# Tuning a helical minibinder against a RES domain protein

The target was a RES domain-containing protein from Bacteroidota, and the sequence used may be a single domain of it.

Target sequence: MIVYRLAAREYIEDLSGTGAKLFGGRWNPVGNACIYTSSHCSLALLEKFVHANHKENMQRIALLRLEIPDDDSLIFHTDTKLLKSSWAEDIAYTQWIGEQVLSDAAVIAFSVPSAIVPGERNYILNPRSKEFNKIKIASISDFETDFRLLSKLLT

Its binding site spanned helices, a short strand and the adjoining loops, mixing aromatic and aliphatic side chains with charged ones. A 68-residue minibinder met this surface with its first two helices.

Starting binder sequence: MSLDEERAATRKQHEPILKEIRDVLAAQGKIHEFFSIAIKFAALVEAGVPPEELTRRLEKILEEVRAR

Predicted starting complex, target first:
Amino acid sequence: MIVYRLAAREYIEDLSGTGAKLFGGRWNPVGNACIYTSSHCSLALLEKFVHANHKENMQRIALLRLEIPDDDSLIFHTDTKLLKSSWAEDIAYTQWIGEQVLSDAAVIAFSVPSAIVPGERNYILNPRSKEFNKIKIASISDFETDFRLLSKLLT
Amino acid sequence: MSLDEERAATRKQHEPILKEIRDVLAAQGKIHEFFSIAIKFAALVEAGVPPEELTRRLEKILEEVRAR
């Protein structure tokens, strides 16, 4: 299956998960390396836009398509029905869940609901996985976004 | 202490027994079963199940997975 990530061109090939390790994310505490990807290119764009603080954060963006095994023995899918109703507002809660999953070397990815687009999923890749070499770069392309979207980042 | 803070404290209180369950299931090649247990445990915390009952349920699970 294909998953999508948008990042600065200079870092798009870096699959170490260092950025998430240094700063944390919704599903990973500081110290846990992982790579946030999305089930759809449009969701990846929305995720990048939400975290962009300045117009320059959206400059020189590349689109990464990763091929991951569509194998439920390697991907753990979170059942959305088991999450508390306000999970999107409780970072300590989602980080605790992610820590339980991403600390394991047998899992290549953690599938979670999107907080931005209900019904869509993000795939959090585990660079510590013994199976991580099964993840392949399918393509890297330059990404240009519509100027109207960039104007929403201006004060 | 807020409800969210109490729930976080309850999850932290049970991390040692969850680690024991994880280690047993990982050695059996059944790590996905552990993740399901952890998420279901978090759901019971959210439902307000008392910490003593959570402990008893996790101890039963640990006993069961060790017996395999």
């Amino acid at each position: 299956m294909i998953v999508y990530r948008l990042a600065a061109r200079e870092y798009i090939e870096d699959l170490s998960g260092t950025g998430a390790k240094l700063f944390g994310g919704r599903w990973n505490p500081v110290g846990n390396a992982c790579i946030y990807t999305s089930s759809h290119c449009s969701l990846a764009l929305l995720e990048k836009f939400v975290h962009a603080n300045h117009k320059e954060n959206m400059q020189r963006i590349a689109l990464l398509r990763l091929e991951i095994p569509d194998d439920d023995s390697l991907i753990f899918h979170t059942d959305t029905k088991l999450l508390k109703s306000s999970w999107a507002e409780d970072i300590a809660y989602t980080q605790w869940i992610g820590e339980q999953v991403l600390s394991d070397a047998a899992v290549i990815a953690f599938s979670v609901p999107s907080a931005i687009v209900p019904g869509e999923r993000n795939y959090i890749l585990n660079p510590r996985s013994k199976e991580f070499n099964k993840i392949k770069i399918a393509s890297i392309s330059d990404f240009e976004t519509d100027f109207r979207l960039l104007s929403k980042l201006l004060t | 202490m807020s409800l969210d803070e109490e729930r976080a404290a309850t999850r932290k209180q049970h991390e040692p027994i969850l680690k024991e369950i994880r280690d047993v299931l990982a050695a059996q090649g059944k790590i996905h079963e552990f993740f399901s247990i952890a998420i279901k445990f978090a759901a019971l915390v959210e439902a307000g199940v008392p910490p003593e009952e959570l402990t008893r349920r996790l101890e039963k699970i640990l006993e069961e997975v060790r017996a395999r």

Every structure here was computed, and every effect came from comparing predicted interfaces, with nothing measured in the lab. A script made each design by mutating the parent sequence, meaning the best one up to that point. All mutations were in the binder.

## Arg11Val

Arg11, in the binder's first helix, lay against the target's Trp96. When valine was introduced, the predicted verdict for binding was impairment, and the parent sequence stayed.

Valine still touched Trp96, and the binder's Ile39 and Ala43 picked up target Leu83 and Lys84, respectively. Arginine's flat, charged tip can stack on an aromatic ring, an interaction that a short hydrocarbon probably could not replace.

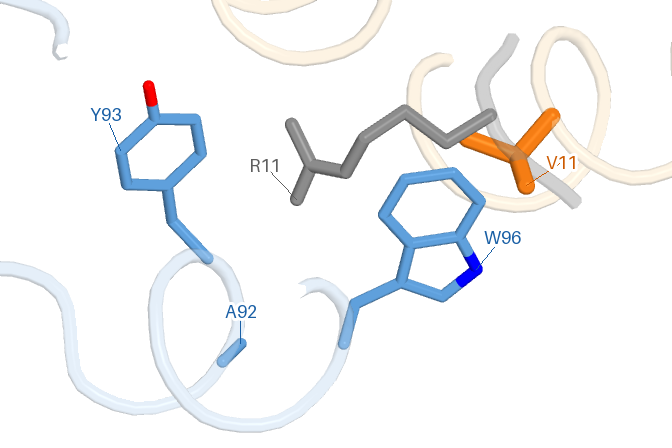
Arg11Val near target Ala92, Tyr93 and Trp96, with the old side chain in gray, the new one in orange and target residues in blue. In every panel, a dashed line is a polar contact in that particular model; only those that persist from model to model count as bonds in the text.

## His32Phe

His32, in the second helix, hydrogen-bonded to the backbone of target Asp72 and rested against Ser73 and Phe76. In the presence of His32Phe, modelled binding appeared enhanced, and this design became the parent sequence.

Phenylalanine gave up the hydrogen bond but covered the target's whole stretch of Ser73, Leu74, Ile75 and Phe76. Broader nonpolar packing where the loop entered the strand seems to have outweighed the polar contact.

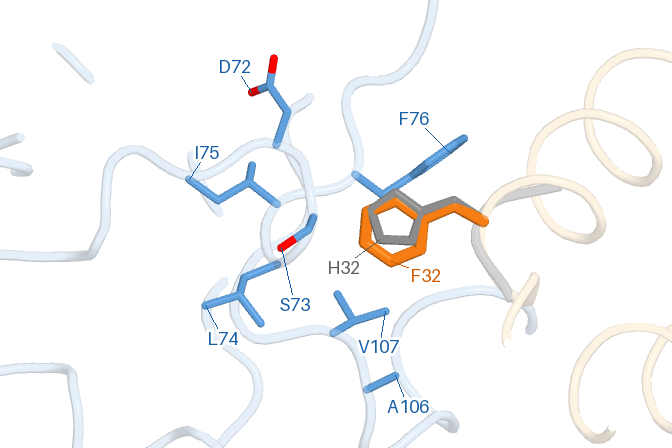
His32Phe beside the target segment from Asp72 to Phe76.

## Glu20Gln

Glu20, in the first helix, had no consistent contact with the target. Here's what Glu20Gln did to the binder: it left predicted affinity about the same, and it was not carried forward.

Glutamine found no partner either, so removing this charge probably mattered little to the interface.

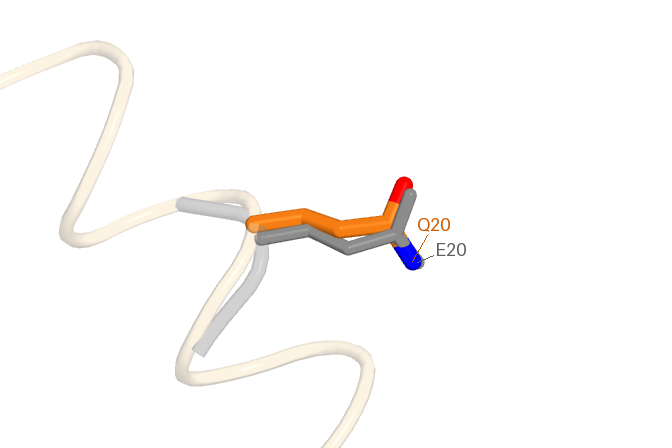
Glu20Gln, with no target residue near enough to be drawn.

## Ile39Lys

Ile39, in the second helix, nestled among target Phe76, Leu82 and Ile97. With lysine introduced, computed affinity fell sharply, and the mutation was dropped.

The binder could no longer be placed reliably on the target, leaving no new contacts to interpret. The likely cause was the cost of pulling a charged group out of water and into a hydrophobic cluster.

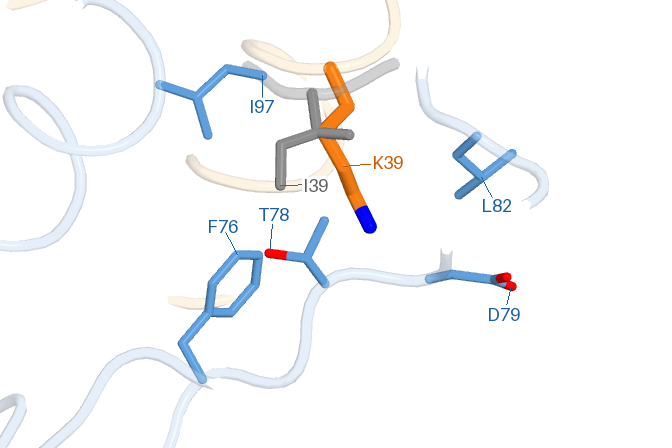
Ile39Lys among target residues including Phe76, Leu82 and Ile97.

## Arg11Trp

This design replaced the arginine lying on target Trp96 with a tryptophan. The predicted verdict for binding was severe impairment, so Arg11 stayed.

The new ring touched Trp96, but the binder's Leu18 and Phe41 lost that residue, and its Glu46 left target Tyr93. Gains elsewhere, including a salt bridge from binder Arg7 to target Asp90, did not compensate. The bulky ring may have disturbed its neighbours' fit.

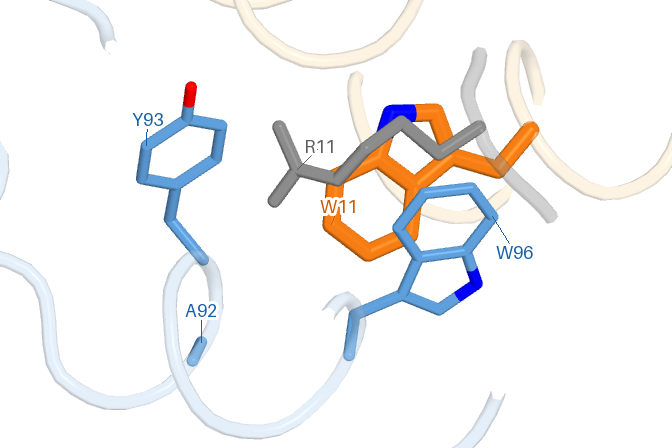
Arg11Trp next to target Ala92, Tyr93 and Trp96.

## Arg11Lys + Ala42Phe

Arg11 touched target Trp96, while Ala42, in the second helix, sat against both Tyr93 and Trp96. In the presence of Arg11Lys + Ala42Phe, modelled binding appeared greatly diminished, and neither was kept.

Lys11 made no lasting contact. Phe42 retained alanine's partners, but binder Leu18 and Phe41 came away from Trp96, and binder Phe35 from target Gln100. Lost arginine stacking, crowding by phenylalanine or both could have been responsible.

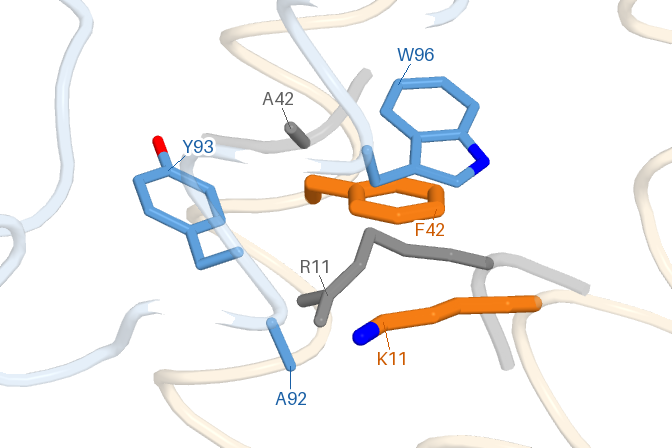
Arg11Lys + Ala42Phe around target Ala92, Tyr93 and Trp96.

## Phe41Ala

Phe41, in the second helix, also leaned on target Trp96. Here's what trimming it to alanine did: it lowered predicted affinity steeply, and the parent sequence stood.

Alanine no longer held that contact, and the others were unchanged. This suggests that the packing between the two aromatic side chains was valuable in itself.

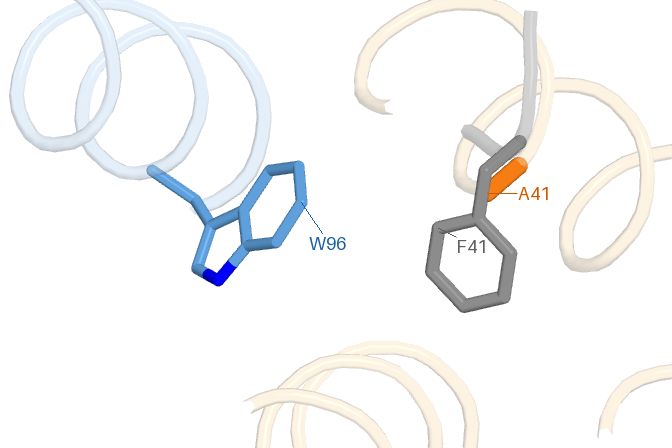
Phe41Ala beside target Trp96.

## Phe32Ile

The binder's Phe32 lay along the target from Ser73 to Phe76. With isoleucine introduced, computed affinity fell, so phenylalanine remained.

Ile32 kept Phe76 and reached target Val107, but let go of Ser73, Leu74 and Ile75. Binder Ile31 gained target Ala106, while binder Glu15 came near the like-charged target Glu99. A branched side chain apparently covered this segment less well than a flat ring.

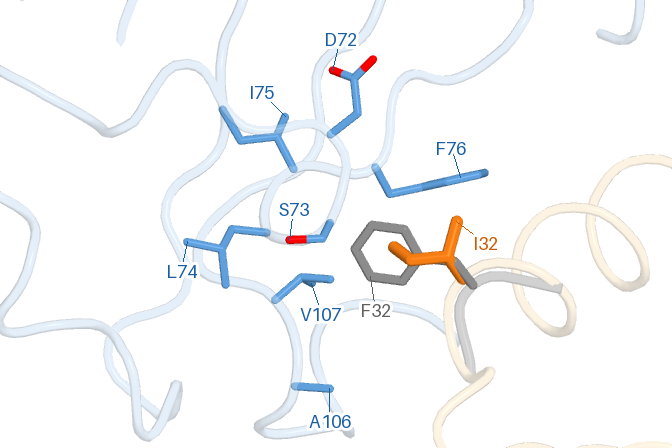
Phe32Ile with target Asp72 through Phe76, Ala106 and Val107.

## Arg11Met

Methionine, long and flexible but uncharged, took the place of Arg11 against target Trp96. The expected verdict for binding was impairment, and the design was set aside.

Met11 touched Trp96, but binder Phe41 no longer did, and added contacts with target Leu83 and Lys84 did not make up the difference. Together with valine and tryptophan, this suggested that nonpolar contact was a poor substitute for arginine's guanidinium group.

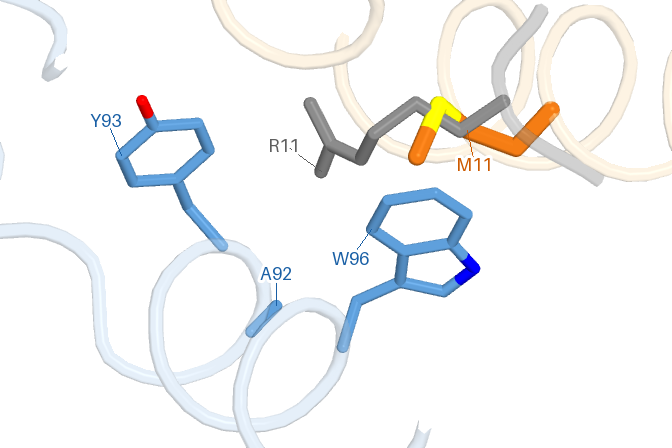
Arg11Met near target Ala92, Tyr93 and Trp96.

## Phe32Pro

Here proline replaced the Phe32 ring that spanned target Ser73 to Phe76. In its presence, predicted binding appeared much diminished, and the parent sequence was retained.

Pro32 touched only Phe76. Proline also lacks the backbone amide hydrogen used in helical hydrogen bonds, so local strain may have added to the loss of packing.

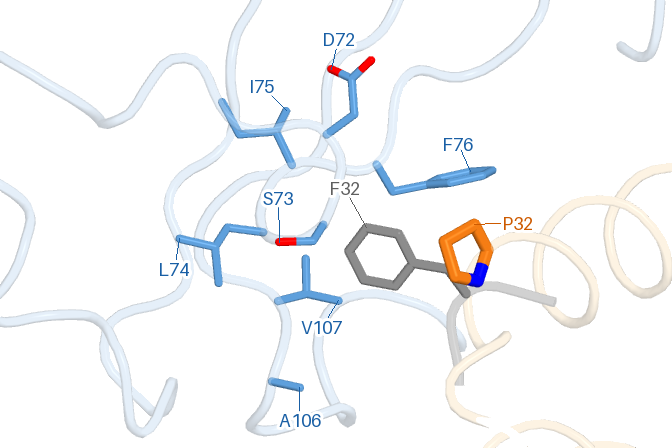
Phe32Pro alongside target Asp72 through Phe76.

## Ser36Asn

Ser36, in the second helix, only grazed target Phe76. Here's what Ser36Asn did to the binder: it raised predicted affinity, and it joined His32Phe in the parent sequence.

Asparagine settled against both Phe76 and Leu82 of the target. No new hydrogen bond to the target appeared, so the benefit probably came from a slightly larger side chain filling spare room.

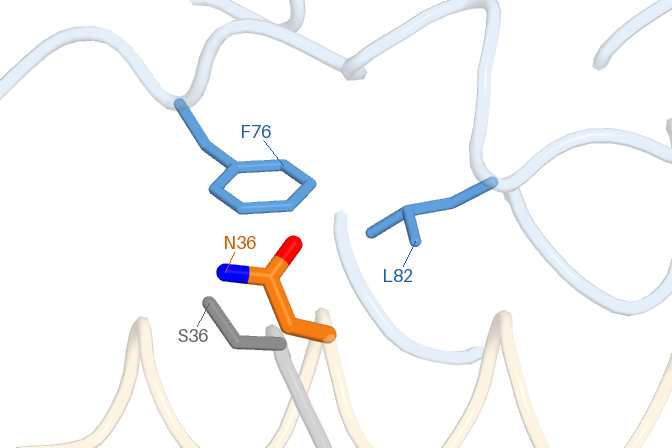
Ser36Asn with target Phe76 and Leu82.

## Ala38Leu

Ala38, in the second helix, sat against target Trp96. With leucine introduced, modelled affinity fell, and alanine was kept.

Leu38 touched Trp96 and also target Gln100, but the binder's Phe35 lost its own contact with Gln100. The extra bulk seems to have competed for space that a neighbour already used.

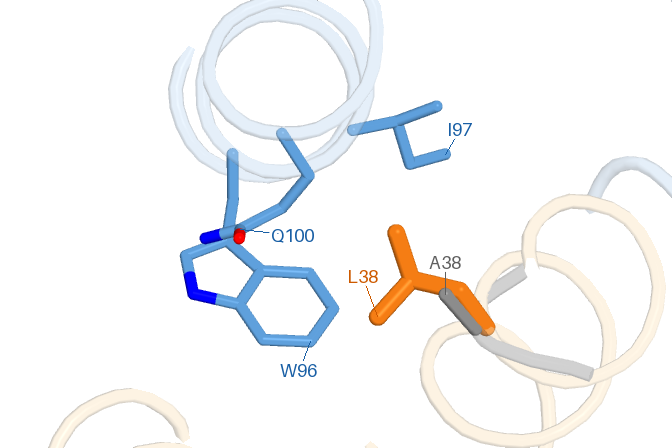
Ala38Leu facing target Trp96, Ile97 and Gln100.

## Phe35Asn + Ala38Met

Phe35, in the second helix, was surrounded by target Phe76, Gln100, Val101, Asp104 and Val107, while Ala38 met Trp96. When Phe35Asn + Ala38Met was introduced, the predicted verdict for binding was heavy impairment, and both were discarded.

Asn35 held only Phe76, while Met38 spread over target Trp96, Ile97 and Gln100. Binder Glu15 gained a hydrogen bond to Trp96, but binder Asn36 lost its packing and binder Arg22 its salt bridge to Asp104. Vacating phenylalanine's pocket was a plausible cause, though crowding at position 38 may have contributed.

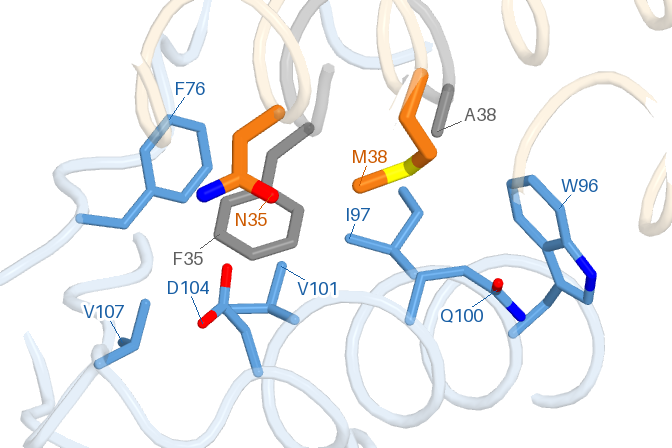
Phe35Asn + Ala38Met amid target residues including Phe76, Trp96, Gln100 and Val107.

## Phe35Trp

This mutation enlarged the ring that sat among target Phe76, Gln100, Val101, Asp104 and Val107. In the presence of Phe35Trp, computed binding appeared strongly diminished, so Phe35 stayed.

Tryptophan kept those partners except Val107, and binder Ile39 gained target Leu83. The larger ring may have fitted the pocket poorly, but such modest contact changes do not explain the size of the drop.

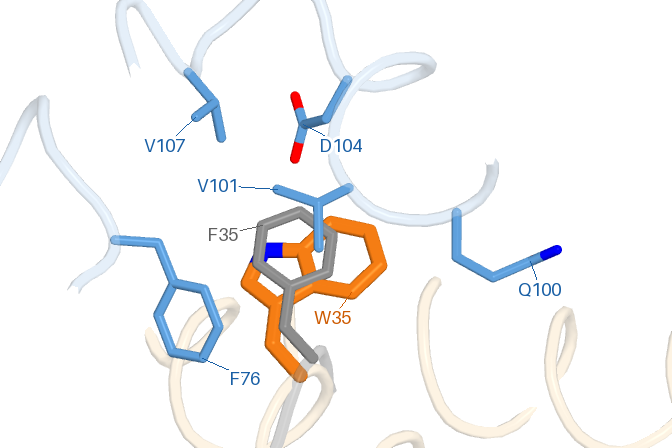
Phe35Trp among target Phe76, Gln100, Val101, Asp104 and Val107.

## Ala43Arg + Glu46Ala

Toward the end of the second helix, Ala43 just brushed target Leu82 and Tyr93. Glu46 touched target Tyr93 and formed a salt bridge with Lys84, but also lay near the target's negatively charged Asp90. Here's what Ala43Arg + Glu46Ala did: it raised expected affinity, and both mutations entered the parent sequence.

Arg43 hydrogen-bonded to the backbone of target Lys81 and lay along Leu83 and Lys84. Ala46 still touched Lys84, without the salt bridge, and binder Arg7 paired with Asp90. Both arginine's reach and relief of charge repulsion could have helped, and neither mutation was tested alone.

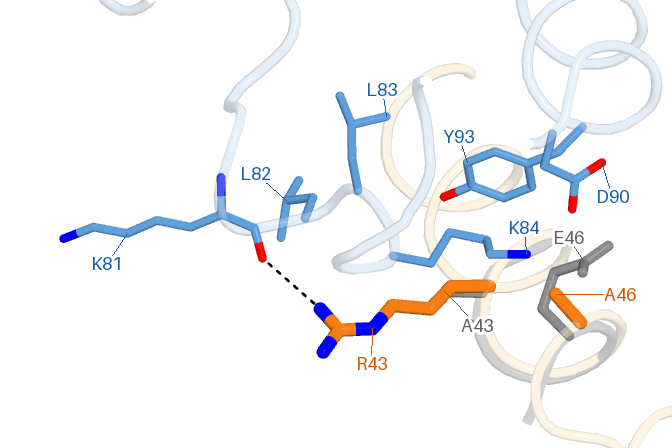
Ala43Arg + Glu46Ala near target Lys81 through Lys84, Asp90 and Tyr93.

## Leu18Ile

Leu18, in the first helix, rested on target Trp96. With isoleucine introduced, predicted affinity held roughly steady, and the parent sequence kept leucine.

Ile18 left Trp96 and only skimmed target Gln100, while binder Ile31 gained contact with target Asp104. Either the changes offset each other or leucine's contact had contributed little.

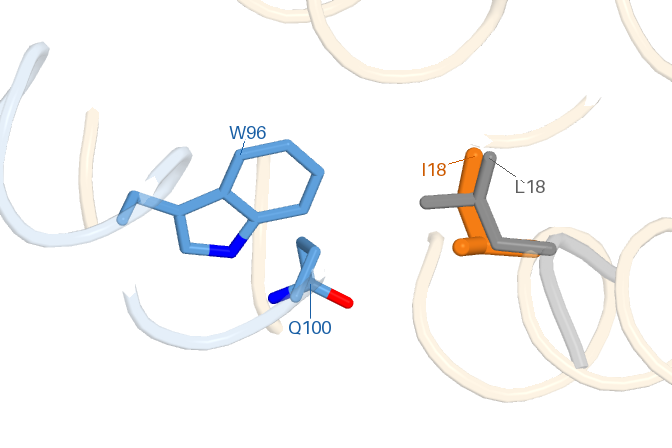
Leu18Ile with target Trp96 and Gln100.

## Phe35Trp on the updated parent sequence

With Arg43 and Ala46 now in the binder, Phe35 still contacted target Phe76, Gln100, Val101, Asp104 and Val107. When tryptophan was introduced here, the modelled verdict for binding was impairment, and it was not adopted.

As before, Val107 was lost while binder Ile39 gained target Leu83. The penalty was smaller this time, but its recurrence suggested a local preference for phenylalanine's shape.

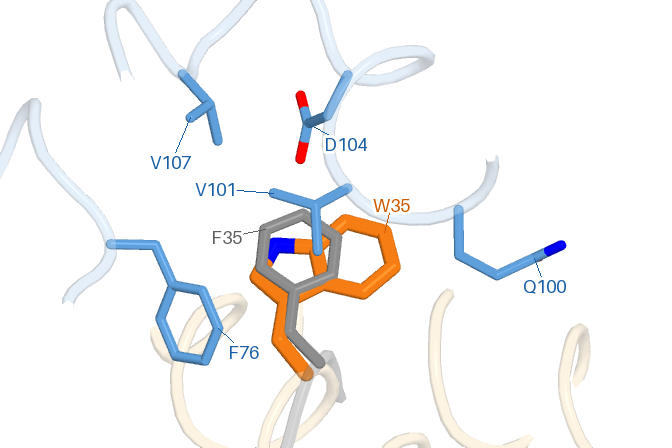
Phe35Trp with target Phe76, Gln100, Val101, Asp104 and Val107.

## The resulting binder

The best design overall carried His32Phe + Ser36Asn + Ala43Arg + Glu46Ala. It was predicted to bind far better than the starting sequence, with a confidently modelled interface.

Final binder sequence: MSLDEERAATRKQHEPILKEIRDVLAAQGKIFEFFNIAIKFARLVAAGVPPEELTRRLEKILEEVRAR

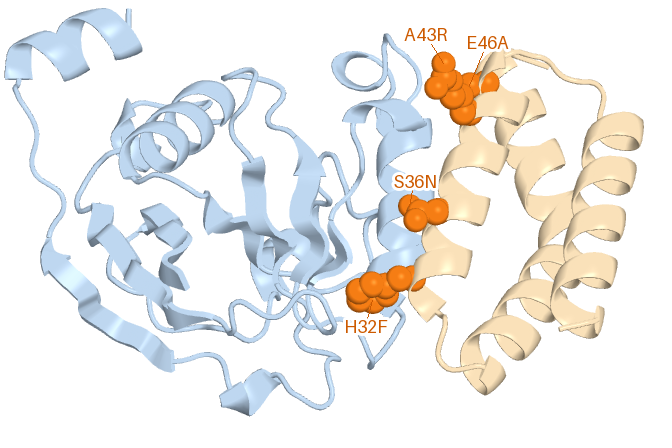
The final complex, with the target in pale blue, the binder in pale orange and side chains that differ from the start as orange spheres.

## What this target wants from a binder

The predictions favored an interface carried mainly by the binder's second helix and organized around two target rings. Around target Phe76, they favored phenylalanine at binder position 32 to cover the loop and strand, phenylalanine at 35 to reach target Val107, asparagine over serine at 36, and hydrophobic isoleucine at 39.

Around target Trp96, they favored arginine at binder position 11, an aromatic ring at 41 and a small alanine at 38. Alanine probably suited 42 as well, although that evidence came from a paired mutation. Near target Lys81 to Lys84, they favored binder Arg43 and Ala46 together. Conservative changes at binder positions 18 and 20 made little difference.

The changes to avoid, by these predictions, were lysine at 39, isoleucine or proline at 32, nonpolar replacements at 11, removal of the ring at 41, and extra bulk at 35 or 38. Larger side chains were favored mainly where the old ones left target surface uncovered.